Scientist: The target is a glyoxalase from Candidatus Roizmanbacteria: MNLNAVGIASGNITKTLEFYKLLGFEFGKPMGDHYESSVTSSFAKLMIDSKDVVKEIIGEDPKPGNHSSFAIQYDSPKEVNDIALKIQQAGFTIFKEPWDAFLGTTLRRCSRPRDGYKVDLYADLEKTP

The starting nanobody, numbered sequentially, is: QVQLVESGGGLVQAGGSLRLSCAASGSISSFNSMGWYRQAPGKERELVAAISRGGSTYYADSVKGRFTISRDNAKNTVYLQMNSLKPEDTAVYYCNFAADSYDGDDYVVEQYWGKGTPVTVSS

This is the structural model for those sequences.
């Protein structure tokens, strides 16, 4: 069994795509208001749907949650920090500046507001020789 | 309400140095990040360097090792030290400050842009 996809309901497709492209996703040819990531190095794909598409699937207007999250692993703490700065400079939200030493990782939390997901960007700390 | 003023641009010979400054005025007491962008004629604006509130820095590959970004939080000022300048660095340089805001429903990020300061590097 594999986790195959994570779905996002978007009220602004253009902004949601911009956010996830900065995180390193590439998207294939759209099917109407449905977008899927085309990155082959990921075990799970990202699916972005308009709120109208999601409404047809679930039978009601989608509402963003306040605690849903997923994490993206990067190769180094430097890469995490560079992406976080690009996200912040592009006008998206960075929530956590402090890294959680308990986990031995560099961690940043970001979002496109109103999409309902928090995204953790992380990398393992470099080991001392 | 918030105004950004760039200074320090001008004409310089290749191999020379310039220091750009950008100061924010107004009622905002804290900015999440500060950045420098540049735009050459006929090209899109590109991010050159950025610095977080905590001092983490980003540099574009084309300027890494030659440019240094710094900030003074007490003065709400960002600096760009540009060394070993090349004709390819010729552009209008813009500062950008990002601050958190609350629009009544959600947290958003407000971006503030300077008017730009021209830099010309002659060969």

Colleague: Every structure and binding effect here is predicted, and none is measured.

Scientist: How would the binder mutation Asp105→Trp change the interaction with the target?

Colleague: It is predicted to weaken it. Asp105, in CDR3, has no steady target contact, yet replacing it with a bulky aromatic leaves no reliable pose. The contacts don't explain why. The starting design remains the incumbent.

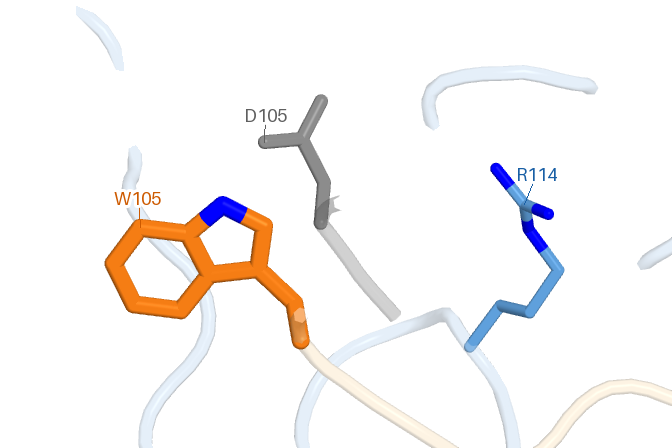
Asp105→Trp with target Arg114, showing the old side chain in gray, the new one in orange and the target in blue. Each close-up shows one of several predicted models, with close polar atoms joined by dashes; some don't hold up in repeat predictions, and the text doesn't count them.

Scientist: Should I expect Gln111→Pro to leave binding intact, or change it?

Colleague: Change it, much for the worse, the predictions say. This CDR3 glutamine hydrogen-bonds to the backbone of target Gln89 and rests against target Gly91. Proline cannot donate that bond and constrains the binder's backbone, either of which could explain why the pose becomes uncertain.

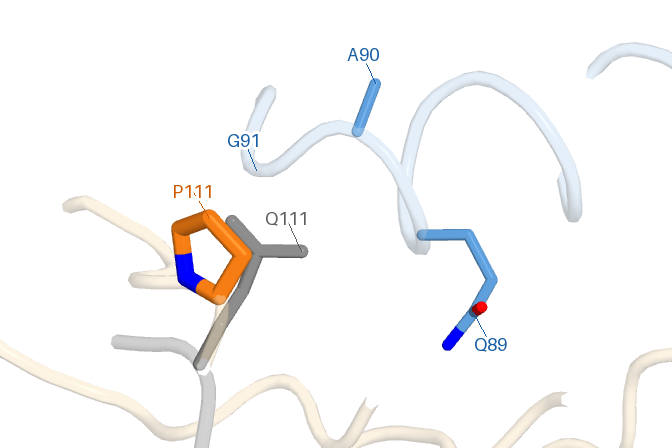
Gln111→Pro with target Gln89, Ala90 and Gly91.

Scientist: What follows from Ser33→Ala/Gly35→Ser/Thr57→Asn/Tyr58→Glu?

Colleague: Decline, a large predicted one, with no dependable pose. In the incumbent, CDR1's Ser33 hydrogen-bonds to target Gln89, and CDR2's Tyr58 lies across target Asp82, Leu85 and Lys86. Gly35 and Thr57 only graze the target. Alanine removes a hydroxyl, while glutamate swaps a broad ring for negative charge near that aspartate. Both are plausible causes.

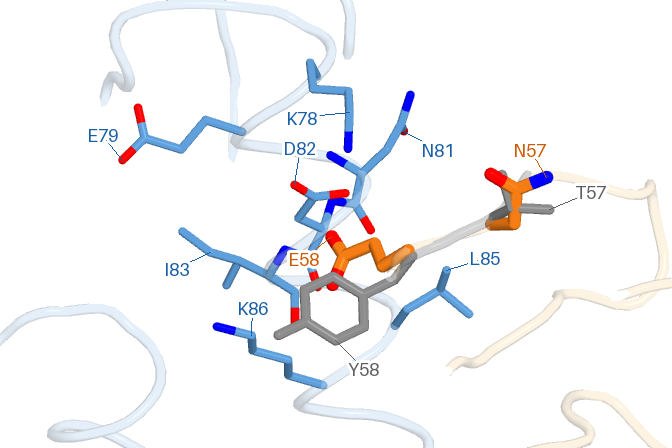
Tyr58→Glu and Thr57→Asn laid onto the earlier pose, with target residues including Asp82, Leu85 and Lys86.

Scientist: What would Gly35→Ser/Ser52→Ile/Ser56→Ile/Val109→Leu do to the interaction?

Colleague: It would weaken it greatly in the model, which finds no convincing placement. The CDR2 serines skim target Leu85, Gly35 skims target Gln89, and CDR3's Val109 sits against target Gly91 and Phe92. Every replacement is larger, so crowding is possible, but no single mutation can be blamed.

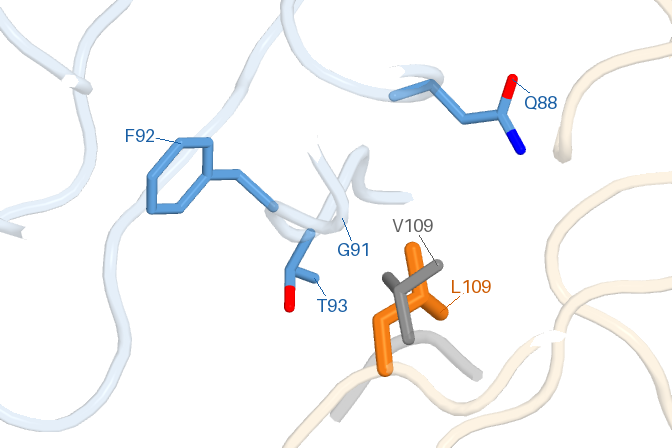
Val109→Leu with target Gln88, Gly91, Phe92 and Thr93.

Scientist: Does Ile51→Thr/Thr57→Leu/Asp106→Gly/Val109→Leu leave binding intact?

Colleague: No, predicted binding is far worse, and the pose is unresolved. Ile51 and Thr57 make only glancing contacts, whereas Asp106 leans on target Pro113. Glycine removes that side chain and may loosen CDR3. Leu109 appears again, though still alongside other mutations.

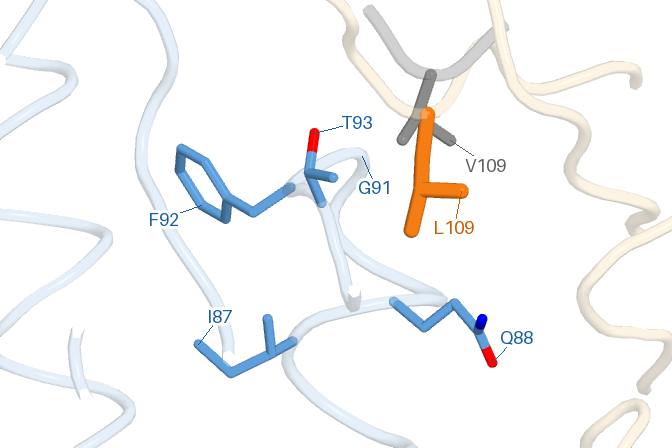
Val109→Leu laid onto the earlier pose, with target residues including Gly91 and Phe92.

Scientist: Give me a verdict on the binding consequence of Met34→Ser.

Colleague: None, or close to it, as predicted. Either side chain at this CDR1 position only brushes target Gln89. The backbones of binder Ser33 and Gly35 gain hydrogen bonds to that glutamine, and binder Tyr107 meets target Thr93, while Asp106 loses its packing on target Pro113. These shifts bring no clear advantage, so the incumbent stays.

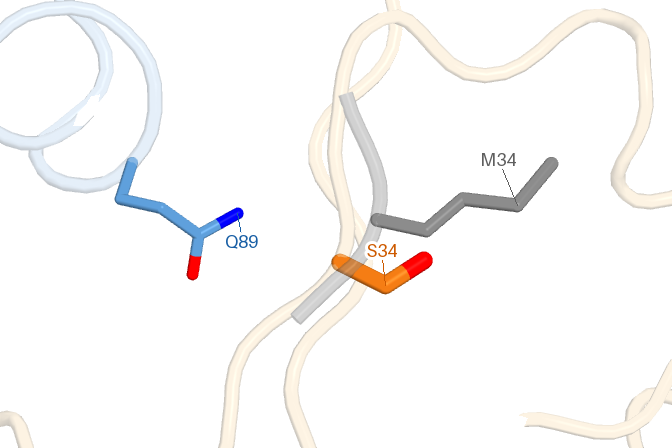
Met34→Ser with target Gln89.

Scientist: How would Phe31→Asn/Arg53→Ser/Asn96→Ser affect the interaction?

Colleague: It is predicted to strengthen it. Phe31 in CDR1 has no steady contact, but Asn31 hydrogen-bonds to target Gln88 through its backbone, and to the backbone of target Ile94 through its side chain. In CDR3, Ser96 bonds to target Gln89, which Asn96 merely grazes. Position 53 makes no steady contact either way.

Nearby, binder Ser33 adds hydrogen bonds to both glutamines and Ala98 settles against target Gln88, although binder Asn32, Ser33 and Asp106 lose packing. Glutamine amides both donate and accept hydrogen bonds, so this richer polar network probably helps, though the credit is shared. This variant becomes the incumbent.

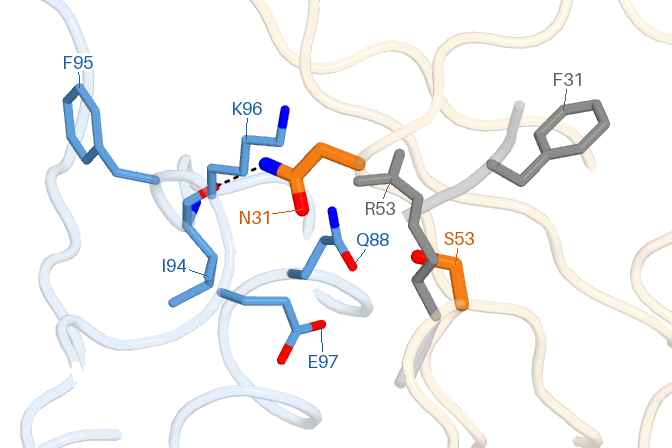
Phe31→Asn and Arg53→Ser, with the old binder laid onto the new pose, and target residues including Gln88, Ile94 and Lys96.

Scientist: Should I expect Asn31→Val/Ser56→Arg/Tyr58→Arg/Val109→Leu to change binding?

Colleague: Yes, expect it to be much worse, with no trustworthy pose. Valine cannot make Asn31's side-chain bond to the target backbone. Arg58 replaces the ring covering target Leu85 with positive charge near target Lys86, and the other mutations add bulk. Any of these could contribute.

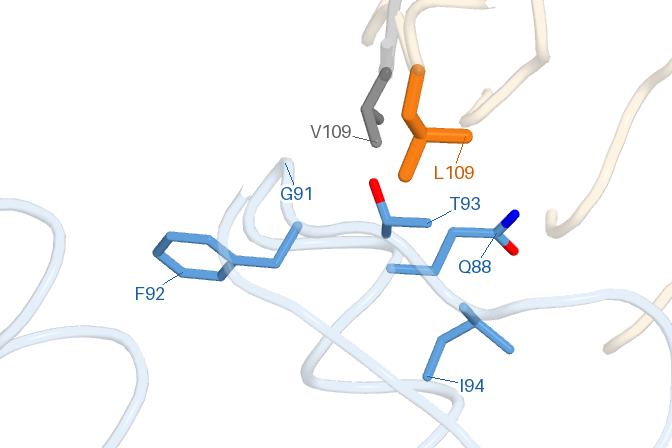
Val109→Leu laid onto the earlier pose, with target residues including Gly91, Phe92 and Thr93.

Scientist: And a verdict on Asn32→Tyr/Met34→His/Ala50→His?

Colleague: Decline, and the predicted drop is steep. Asn32 and Met34 lightly touch target Gln88 and Gln89 respectively, while CDR2's Ala50 fits against target Leu85. A polar ring in place of that methyl group may not fit against the helix, but without a credible pose that remains a guess.

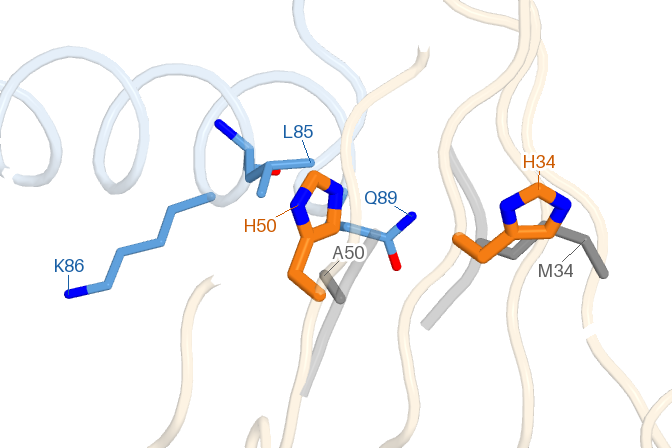
Ala50→His and Met34→His laid onto the earlier pose, with target Leu85, Lys86 and Gln89.

Scientist: How would Ser30→Glu/Gly35→Ala/Ala98→Thr/Gln111→Asp alter the interaction?

Colleague: It is expected to weaken it severely, leaving the pose in doubt. Ser30 and Gly35 scarcely reach the target, but Ala98 rests on target Gln88, where branched threonine may be cramped. Aspartate, like proline earlier, lacks the amide that binder Gln111 offers to the backbone of target Gln89.

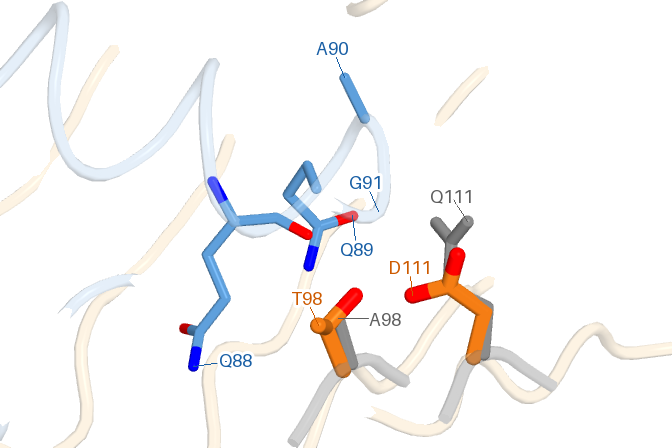
Ala98→Thr and Gln111→Asp laid onto the earlier pose, with target Gln88, Gln89, Ala90 and Gly91.

Scientist: Would Ser53→Asp/Tyr58→Ser/Ala98→Pro/Asp106→Ala preserve binding or change it?

Colleague: Change it, far for the worse in the prediction, and no pose is well supported. Ser53 and Asp106 contribute little contact in the incumbent. Likelier causes are serine's inability to cover target Asp82, Leu85 and Lys86 as Tyr58 does, and proline distorting CDR3 beside target Gln88.

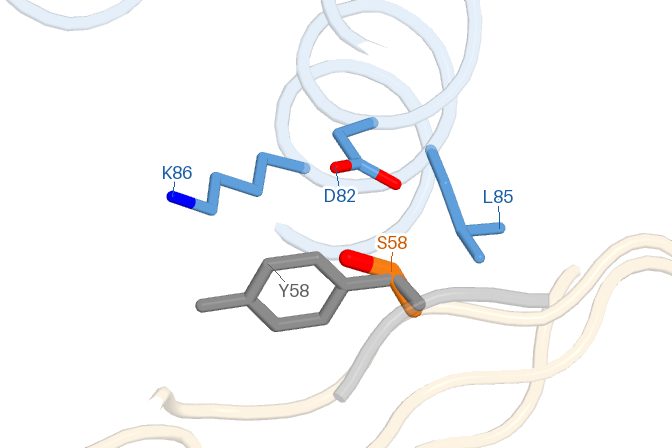
Tyr58→Ser with target Asp82, Leu85 and Lys86.

Scientist: Sum up Val109→Ala.

Colleague: Improvement, according to the prediction. Valine presses on target Gly91 and Phe92, whereas alanine just brushes them and target Thr93. Lighter contact doesn't explain a gain by itself, but CDR3 may sit more easily with a small residue against this target loop. That also fits the poor results with leucine, although leucine never appears alone. Ala109 joins the incumbent.

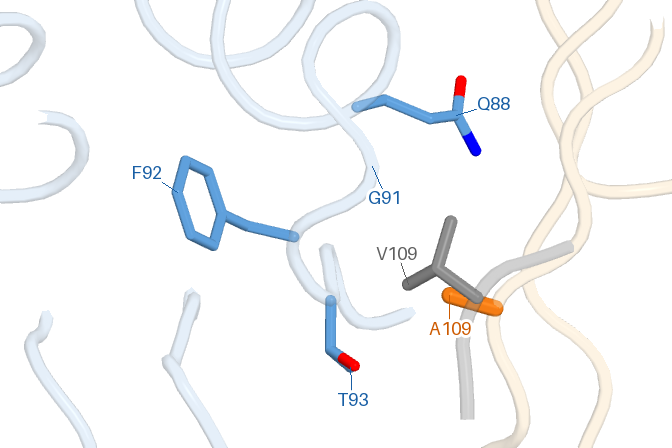
Val109→Ala with target Gln88, Gly91, Phe92 and Thr93.

Scientist: What would Ile51→Ser/Ser52→Gly/Gly54→Asn/Ser56→Thr do to the interaction?

Colleague: It would strengthen it, as modelled. All lie in CDR2. Thr56 packs against target Asn81, which serine only skims, and Asn54 comes just within reach of target Arg108. Positions 51 and 52 still graze target Leu85. Packing on target Gln89 passes from binder Ala50 to framework Leu47. The loop may seat better along the helix, but no mutation is isolated. All are carried into the new incumbent.

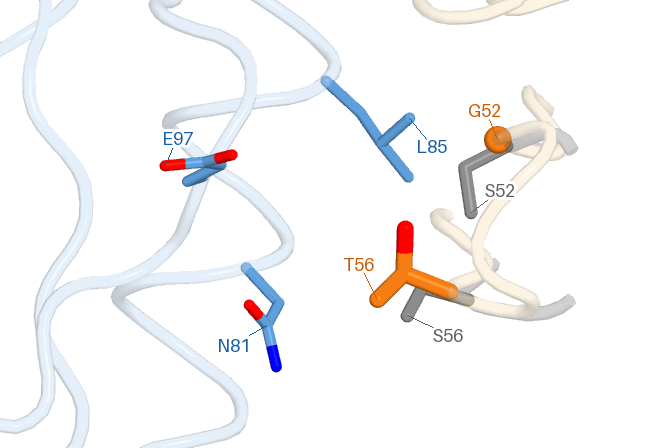
Ser56→Thr and Ser52→Gly with target Asn81, Leu85 and Glu97.

Scientist: Should I expect binding to stay the same with Ser30→Glu/Tyr58→Phe/Ser96→His/Gln111→Val?

Colleague: No, it is predicted to become much worse, with no secure pose. Valine cannot replace Gln111's bond to the backbone of target Gln89, and histidine may be too large to reproduce Ser96's bond to its side chain. Ser30 only brushes target Lys96. Phe58 keeps the ring, so this combination cannot tell us whether the tyrosine hydroxyl matters.

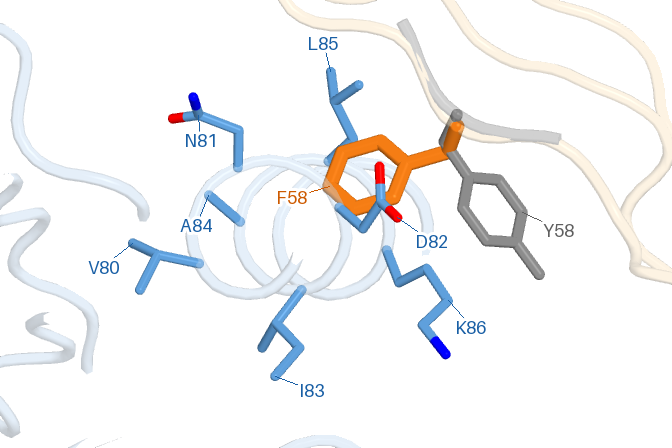
Tyr58→Phe laid onto the earlier pose, with target residues including Asp82, Leu85 and Lys86.

Scientist: What is the word for Gly35→Phe/Ser96→Ala/Asp100→Glu/Tyr107→Asp?

Colleague: Decline, a large one in the prediction, and the binder adopts a different pose. Phe35 packs on target Gln88 and Gln89, but Ala96 loses the serine's hydrogen bond. In CDR3, Asp100 bonds to target Gln88 and the Ile94 backbone, whereas Glu100 contacts target Gly91 and Pro113 instead. Tyr107 lies on target Thr93 and Phe95, while Asp107 bonds to target Arg112 and forms a salt bridge with Arg114. The new contacts apparently don't repay those lost.

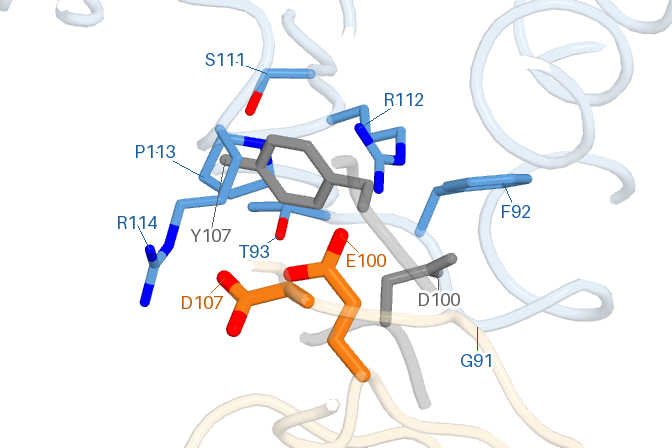
Asp100→Glu and Tyr107→Asp, with the old binder laid onto the new pose, and target residues including Gly91, Pro113 and Arg114.

Scientist: Which design is best overall?

Colleague: The incumbent, carrying Phe31→Asn/Ile51→Ser/Ser52→Gly/Arg53→Ser/Gly54→Asn/Ser56→Thr/Asn96→Ser/Val109→Ala. Its predicted binding is far better than the starting design's, and its modelled interface is confident.

Its sequence is: QVQLVESGGGLVQAGGSLRLSCAASGSISSNNSMGWYRQAPGKERELVAASGSNGTTYYADSVKGRFTISRDNAKNTVYLQMNSLKPEDTAVYYCSFAADSYDGDDYVAEQYWGKGTPVTVSS

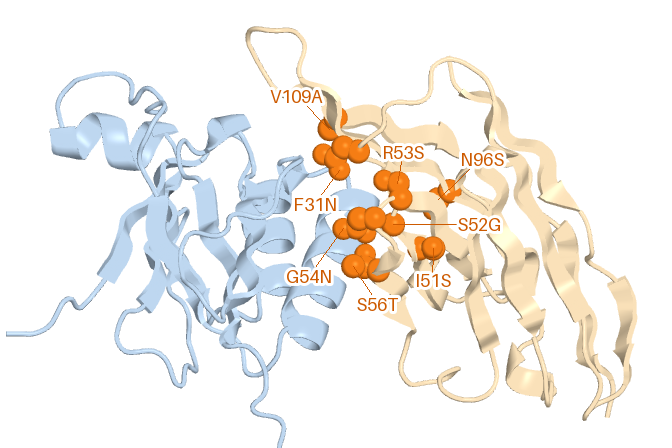
The final complex, with the target pale blue, the binder pale orange and side chains that differ from the start as orange spheres.

Scientist: What does this target want from a binder?

Colleague: The predictions favor a polar network around target Gln88 and Gln89, supplied by binder Ser33, Ser96, Asp100, Gln111 and framework Tyr37, with Asn31 and Asp100 also bonding to the backbone of target Ile94. Along the target helix, they favor a broad ring at binder position 58, compact Ala50 and Thr56, and hydrophobic Leu47. In CDR3, they favor small residues at 98 and 109, with aromatic Tyr107 over target Thr93 and Phe95.

They disfavor proline at binder position 111 and tryptophan at 105. Variants that lose the ring at 58, strip hydrogen-bonding groups or add bulk at 35, 50 or 109 also fare poorly, though that evidence comes from combined mutations.